The target is a putative acyl-CoA thioester hydrolase from the Terrabacteria group: MKETRTVHLVRPGDCNHYGSLFGGTAMAWMDEAAFVAATRHARAKVVTVHADAMDFRHPVPQGSIVELVASVKAVGRSSMRLEVEMWVEPLEREERTLACRAGFVMVAVGADGRPVPNQ

The starting nanobody, numbered sequentially, was: QVQLQESGGGLVQPGGSLRLSCAASGFRIEDWIMNWVRQAPEKGLEWVSAIISEGGDTYYKDSVKGRFTVSRDNAKNTLYLQMNSLKPEDAAQYYCAKDFEFRTNTAKYRGQGTQVTVSS

A model of the two together, with the target as the first chain:
Amino acid sequence: MKETRTVHLVRPGDCNHYGSLFGGTAMAWMDEAAFVAATRHARAKVVTVHADAMDFRHPVPQGSIVELVASVKAVGRSSMRLEVEMWVEPLEREERTLACRAGFVMVAVGADGRPVPNQ
Amino acid sequence: QVQLQESGGGLVQPGGSLRLSCAASGFRIEDWIMNWVRQAPEKGLEWVSAIISEGGDTYYKDSVKGRFTVSRDNAKNTLYLQMNSLKPEDAAQYYCAKDFEFRTNTAKYRGQGTQVTVSS
């Protein structure tokens, strides 16, 4: 059971005019974490086939440390079901809150994009 | 040459049903991950459903689970989307696609689409 962790600082360019992380950027970070975890499992090219709707429990402020924690929860022939959590930590406090949790389905594919066994 | 042709759209009242079809040529749908995606006016593409080649594993956007069913007929090389309990928020141009990129909400290989309108 291995977790994949990716870490980002929330910079001004990642944020809307209210100083909160863009939803699209958050989605991309979560997909990236899922991609890395699935790639480490399959050691093959992977594509995302499904992503849950992302419901953010609170805005993610500029200056936050964001950690994406991805893990493989189930494995099919070519498919992998992952869960990704987005944890938010302010710079000034040792305190983490869960901002989002979403499921992903990734599929191992060949160079042409056709599904292949994931191991 | 890869071609996808969607059909079966139309006007339906809330709670109604439609069955979309996607005829494919130039490739075998059974060998590929096939997707349904949709686009409402002035919005980007939104992924709806996928079916994986062998075994028929199916995946759905949370908001359509239990209402929509993706299926395919490999002999006819045709993909289907059965849409039940339609809601106004389901109104969109629907496309079948040979690909979908979740990071950018793009599909490179899709048809011309078929319009679904839901009005009271």

All structures and binding effects described here were predicted by computation, not measured in a laboratory.

## Variant 1: A50E

The binder's Ala50, in CDR2, lightly touched target Val49. Against the starting design, A50E likely lost on binding by a wide margin. No reliable complex was predicted, perhaps because a larger, charged side chain could not fit beside the nonpolar valine.

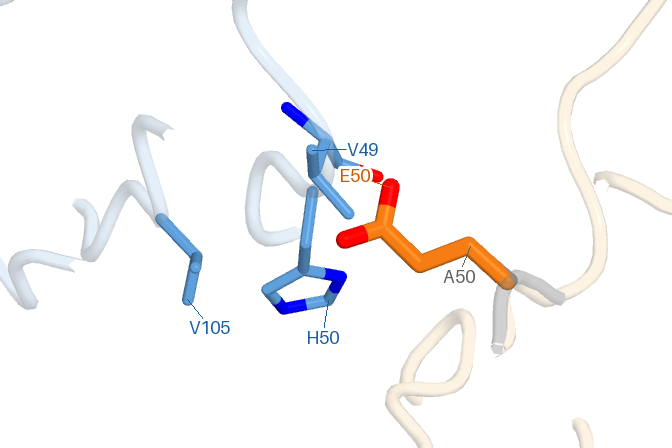
A50E laid onto the starting pose near target Val49, His50 and Val105, with the old side chain gray, the new one orange and target residues blue. These views use one predicted model apiece and draw its polar contacts as dashes; the text goes by what most predictions agree on, which may be fewer bonds.

## Variant 2: Y59W/F102P

Tyr59 in CDR2 lay against target Val49, His50 and Val105, while Phe102 in CDR3 covered target Met27 and Thr48 through Ala51. Y59W/F102P was a predicted regression from the start. Its binding position was uncertain. Proline may have removed a broad aromatic contact, but the bulkier tryptophan could also have been responsible.

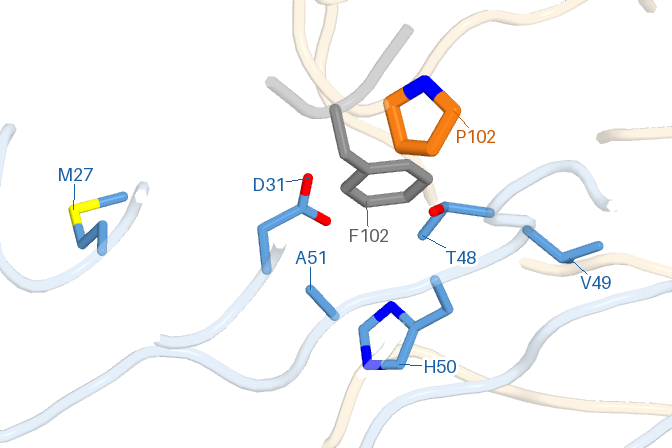
F102P near target Met27, Asp31 and Thr48 through Ala51.

## Variant 3: E54D

Glu54 in CDR2 formed a salt bridge with target Arg77. E54D was a probable wash for predicted binding, and the start remained the current lead. The shorter Asp54 still touched Arg77 and hydrogen-bonded to target Ser78, which may have offset the lost bridge.

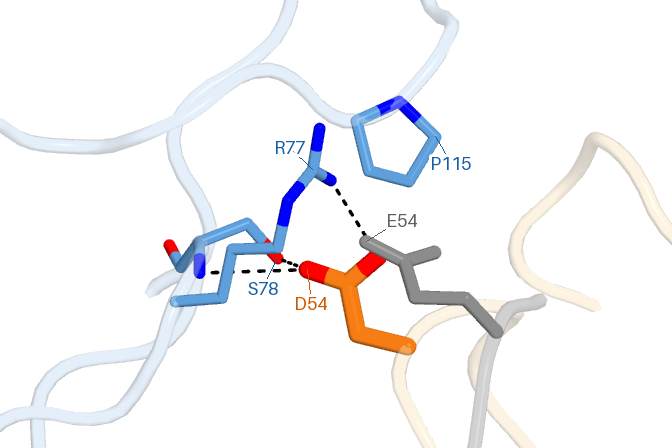
E54D near target Arg77, Ser78 and Pro115.

## Variant 4: D57E

Asp57 in CDR2 had no consistent contact with the target. The D57E variant was predicted to bind better and became the current lead. Glu57 hydrogen-bonded to target Ser79, suggesting that one extra methylene brought the carboxylate within reach. Binder Glu101 also no longer sat near the like-charged target Asp31.

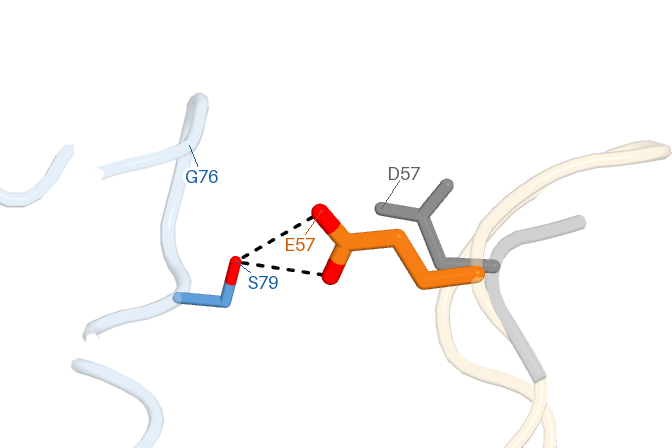
D57E near target Gly76 and Ser79.

## Variant 5: W32E/A50K

Trp32 in CDR1 rested on target Asp112, Gly113 and Arg114, and binder Ala50 grazed target Val49. With W32E/A50K, modelled binding was far weaker than in the current lead. No dependable complex emerged. Both charges had now fared badly at binder position 50, hinting at a tight nonpolar site, though losing Trp32 may have contributed.

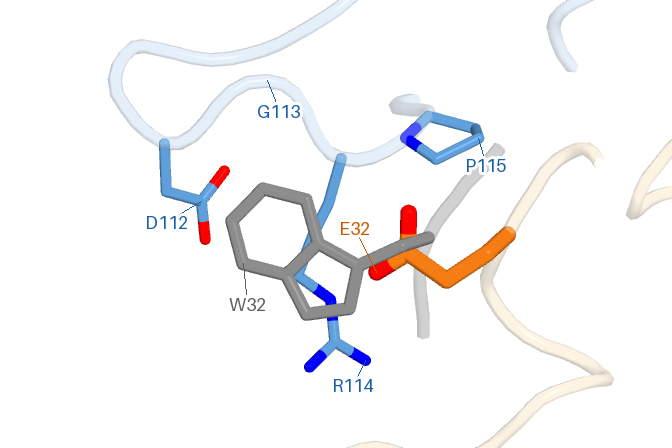
W32E near target Asp112 through Pro115.

## Variant 6: S53G

Ser53 in CDR2 made no lasting target contact. Against the current lead, S53G likely tied on binding and was not kept. Gly53 made no lasting contact either, so the serine hydroxyl appeared dispensable.

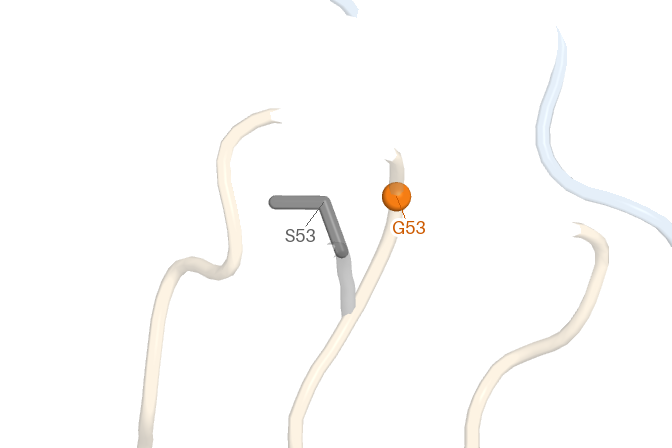
S53G, with no target residue close enough to draw.

## Variant 7: D31Q/S53G

The binder's Asp31, in CDR1, brushed target Arg114 and Pro115, while Ser53 had no steady partner. D31Q/S53G was a predicted improvement, and both edits were carried forward. Gln31 hydrogen-bonded to Arg114, and Gly53 grazed Pro115. Binder Glu57 and Tyr59 gained hydrogen bonds to the target's Arg77 backbone and Ser79, respectively. Since S53G alone had tied, the gain probably came from D31Q or from the pairing.

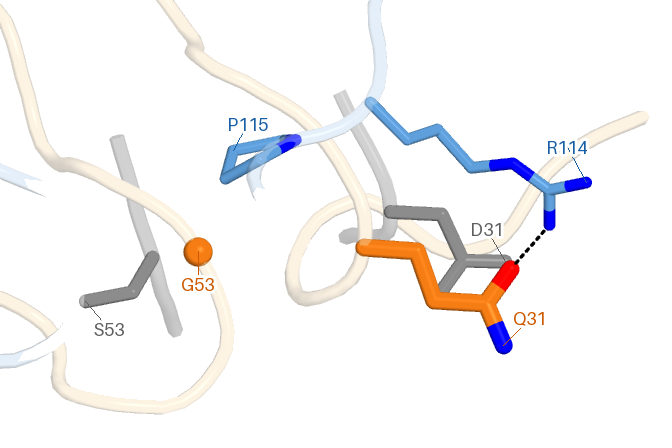
D31Q/S53G near target Arg114 and Pro115.

## Variant 8: Q31W/I33Y

In CDR1, Gln31 hydrogen-bonded to target Arg114, and Ile33 nestled against target Val49, Val107 and Pro115. Q31W/I33Y was a probable severe impairment to computed binding. The binder could not be placed reliably. Tyrosine may have overfilled the hydrophobic patch, although neither edit was tested alone.

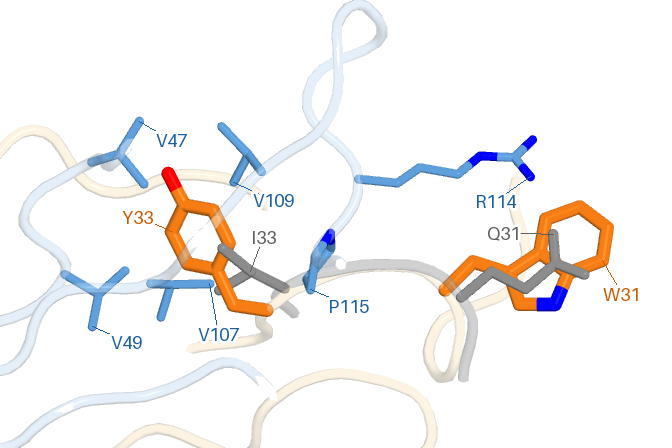
Q31W/I33Y near target Val49, Val107, Arg114 and Pro115.

## Variant 9: W32S/I52W

Trp32 lay against target Gly113 and Arg114, and Ile52 in CDR2 against target Val107 and Pro115. The W32S/I52W variant was expected to bind worse. Ser32 held no steady contact. Trp52 spread onto target Val49, Ser78 and Ser79, but binder Glu57 lost its hydrogen bonds to target Arg77 and Ser79. Either the missing ring at 32 or crowding at 52 could explain the decline.

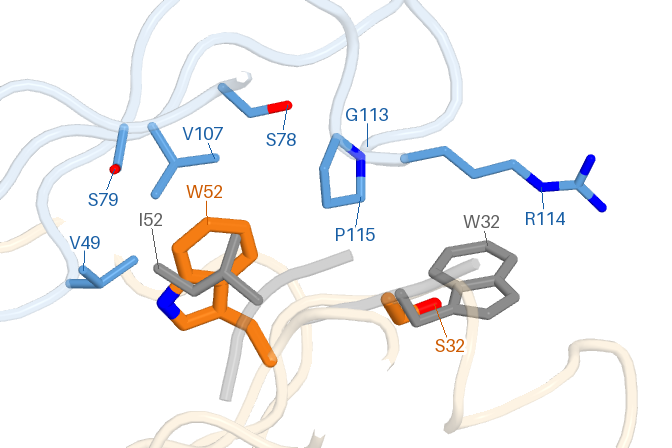
W32S/I52W near target Val49, Ser79, Val107 and Gly113 through Pro115.

## Variant 10: Q31F/I52L

Gln31 shared a hydrogen bond with target Arg114, and Ile52 touched target Val107 and Pro115. In the Q31F/I52L variant, predicted binding was weaker than in the current lead. Phe31 leaned on Arg114 without a hydrogen bond, while Leu52 traded Pro115 for target Val49. This pair alone could not show which change mattered.

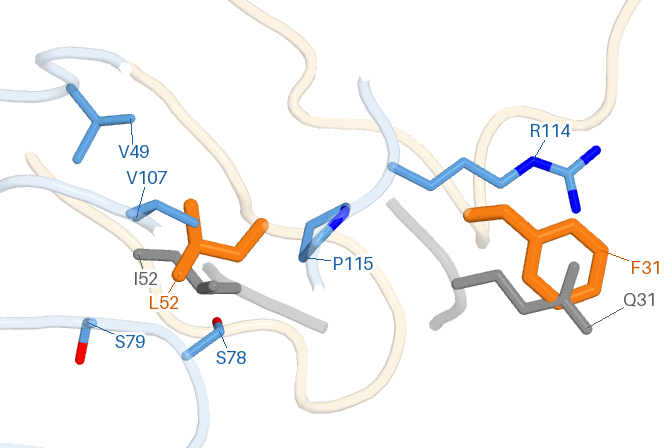
Q31F/I52L near target Val49, Val107, Arg114 and Pro115.

## Variant 11: I33P/G55L

Ile33 covered target Val49, Val107 and Pro115, and Gly55 in CDR2 just reached target Arg77. Against the current lead, I33P/G55L likely lost heavily on binding. The prediction settled on no clear complex. Proline may have distorted CDR1, or leucine may have strained the CDR2 turn.

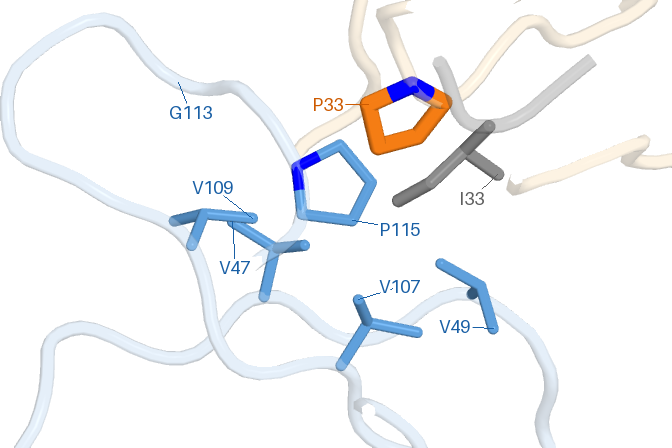
I33P near target Val47, Val49, Val107 and Pro115.

## Variant 12: W32Y

Trp32 sat against target Gly113 and Arg114. W32Y brought essentially no predicted change from the current lead and was set aside. Tyr32 kept both contacts and added a hydrogen bond to Arg114, while other hydrogen bonds came and went. A smaller aromatic ring seemed sufficient.

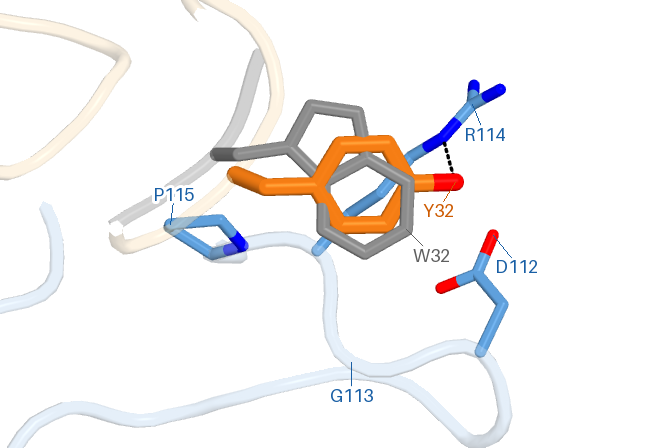
W32Y near target Asp112 through Pro115.

## Variant 13: I52L

Ile52 contacted target Val107 and Pro115. I52L alone was a probable impairment to modelled binding. Leu52 kept only Val107, and binder Glu57 and Tyr59 lost hydrogen bonds to target Arg77 and Ser79. Isoleucine's branching may fit better here, but the same contacts vanished without penalty in W32Y, so they do not fully explain the result.

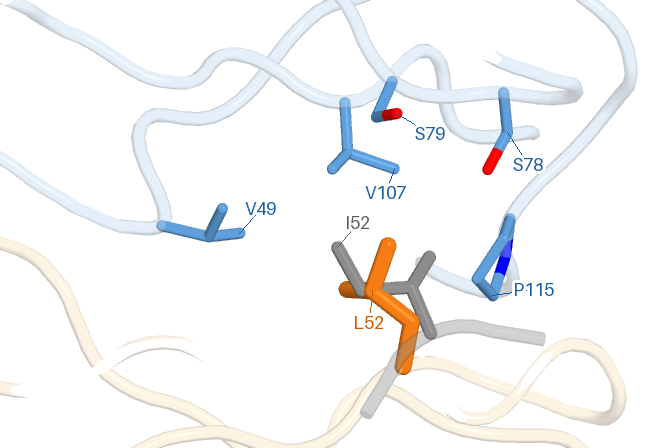
I52L near target Val49, Ser79, Val107 and Pro115.

## Variant 14: I33R/Y59S

Ile33 rested on target Val49, Val107 and Pro115, while Tyr59 touched target Val105 and hydrogen-bonded to target Ser79. The I33R/Y59S variant was predicted to bind far worse. Arg33 lay against target Val47 and Val107, and Ser59 only skimmed target His50 and Val105. A charge among valines and the loss of an aromatic ring were both plausible costs.

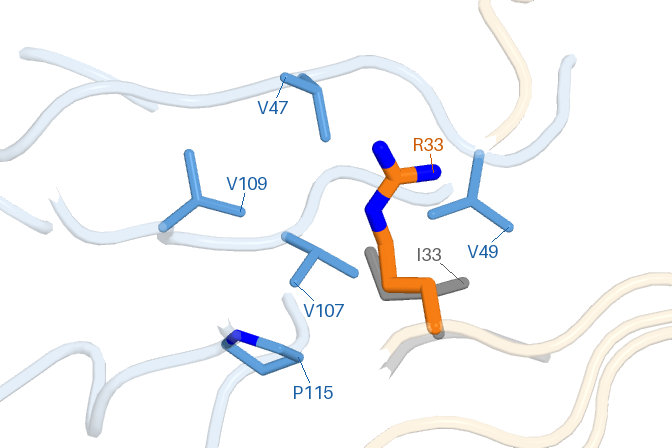
I33R near target Val47, Val49, Val107 and Pro115.

## Variant 15: W32F

Trp32 leaned on target Gly113 and Arg114. In the W32F variant, computed binding was about as strong as in the current lead, which was retained. Phe32 preserved both contacts, suggesting that a flat ring mattered more here than a hydrogen-bonding group.

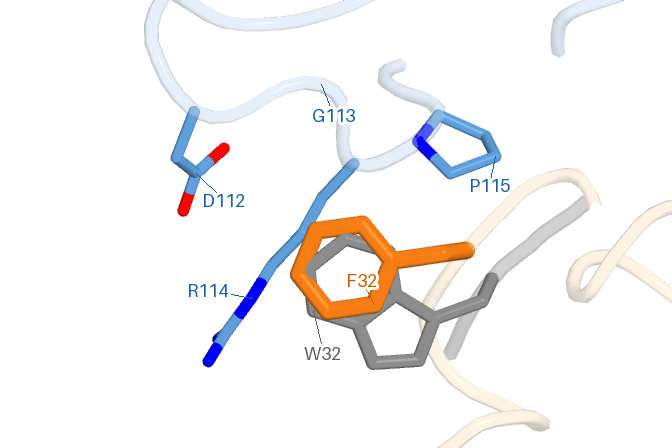
W32F near target Asp112 through Pro115.

## Variant 16: G53F

Gly53 made only glancing contact with target Pro115. Against the current lead, G53F likely lost badly on binding. Phe53 reached target Arg77, Ser78 and Pro115, but binder Ile52 left Pro115, hydrogen bonds to target Arg77 and Ser79 disappeared, and binder Glu101 approached the like-charged target Asp31. Because serine and glycine were both tolerated, the ring's bulk was the likely problem.

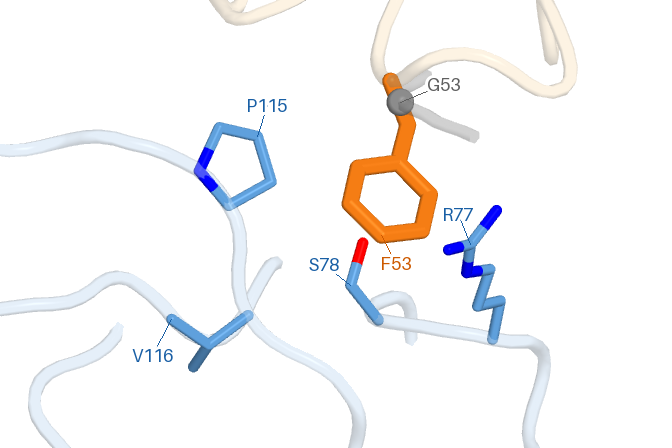
G53F near target Arg77, Ser78, Pro115 and Val116.

## Variant 17: F100W

Phe100 in CDR3 had no persistent target contact. F100W was a large predicted improvement and became the current lead. Trp100 hydrogen-bonded to the backbone of target Val49, presumably through the indole NH that phenylalanine lacks. This may have seated the binder better: its Trp47 gained contact with Val49, Ile52 reached target Ser79, and Glu57 bonded to the target's Ser78 backbone. Gln31, however, lost its hydrogen bond to target Arg114.

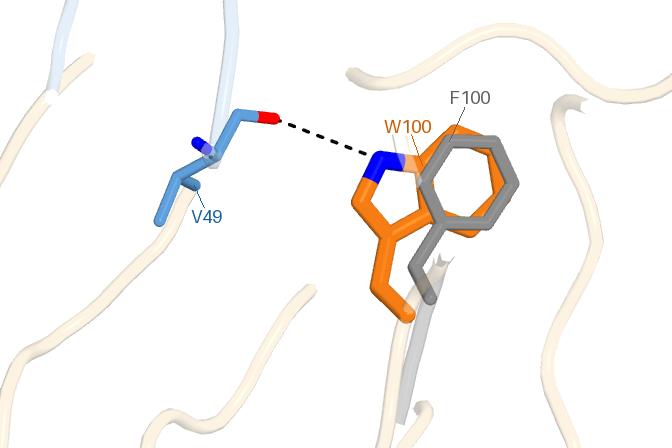
F100W near target Val49.

## Variant 18: G55Q

Gly55 lightly touched target Arg77. G55Q was a probable wash for predicted binding and was not adopted. Gln55 made fuller contact with Arg77, while binder Ile52 lost target Ser79, and the two changes may have cancelled.

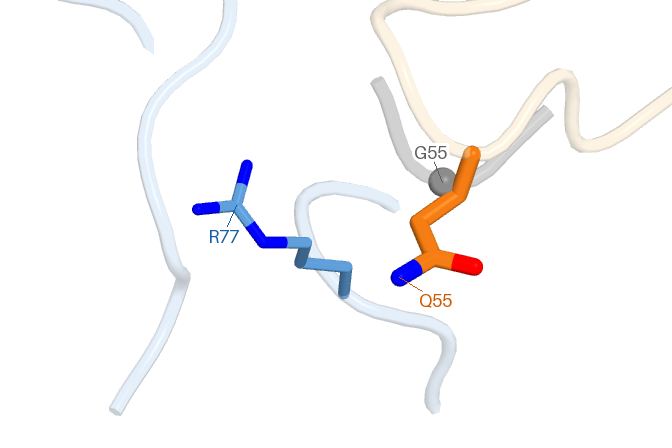
G55Q near target Arg77.

## What the predictions favor

The best design was variant 17, which carried D31Q/S53G/D57E/F100W and was predicted to bind far better than the start: QVQLQESGGGLVQPGGSLRLSCAASGFRIEQWIMNWVRQAPEKGLEWVSAIIGEGGETYYKDSVKGRFTVSRDNAKNTLYLQMNSLKPEDAAQYYCAKDWEFRTNTAKYRGQGTQVTVSS

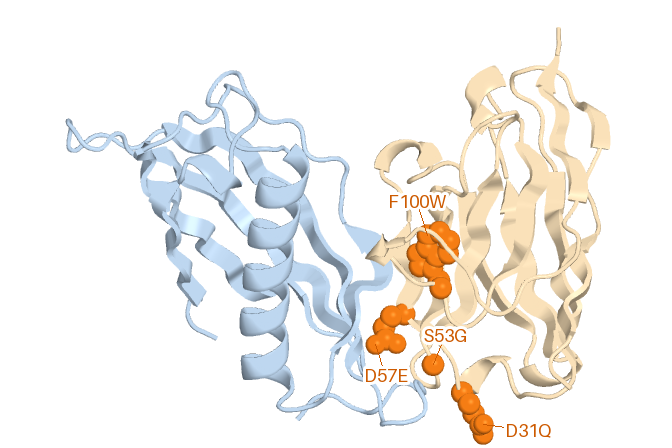
The final complex, with the target pale blue, the binder pale orange and side chains that differ from the start as orange spheres.

The predictions favor a closely fitted hydrophobic center, with binder Ile33 and Ile52 on target Val107 and Pro115, and binder Trp47 and Phe102 along the target strand around Val49. Tryptophan at 100, able to hydrogen-bond to that strand's backbone, gave the largest predicted gain.

Around this center, they favor glutamate at binder position 57 to reach target Arg77 through Ser79, an aromatic ring at 32 against target Gly113 and Arg114, and glutamine at 31 paired with glycine at 53. The best design also kept Tyr59 against target Ser79 and Val105, and a salt bridge from Arg103 to target Asp31. Binder positions 54 and 55 tolerated the polar replacements tried.

The predictions argue against a large, charged side chain at binder position 50, a bulky ring at 53 and even leucine at 52. Replacing Ile33, Tyr59 or Phe102 also looked risky, although each was changed only alongside another edit.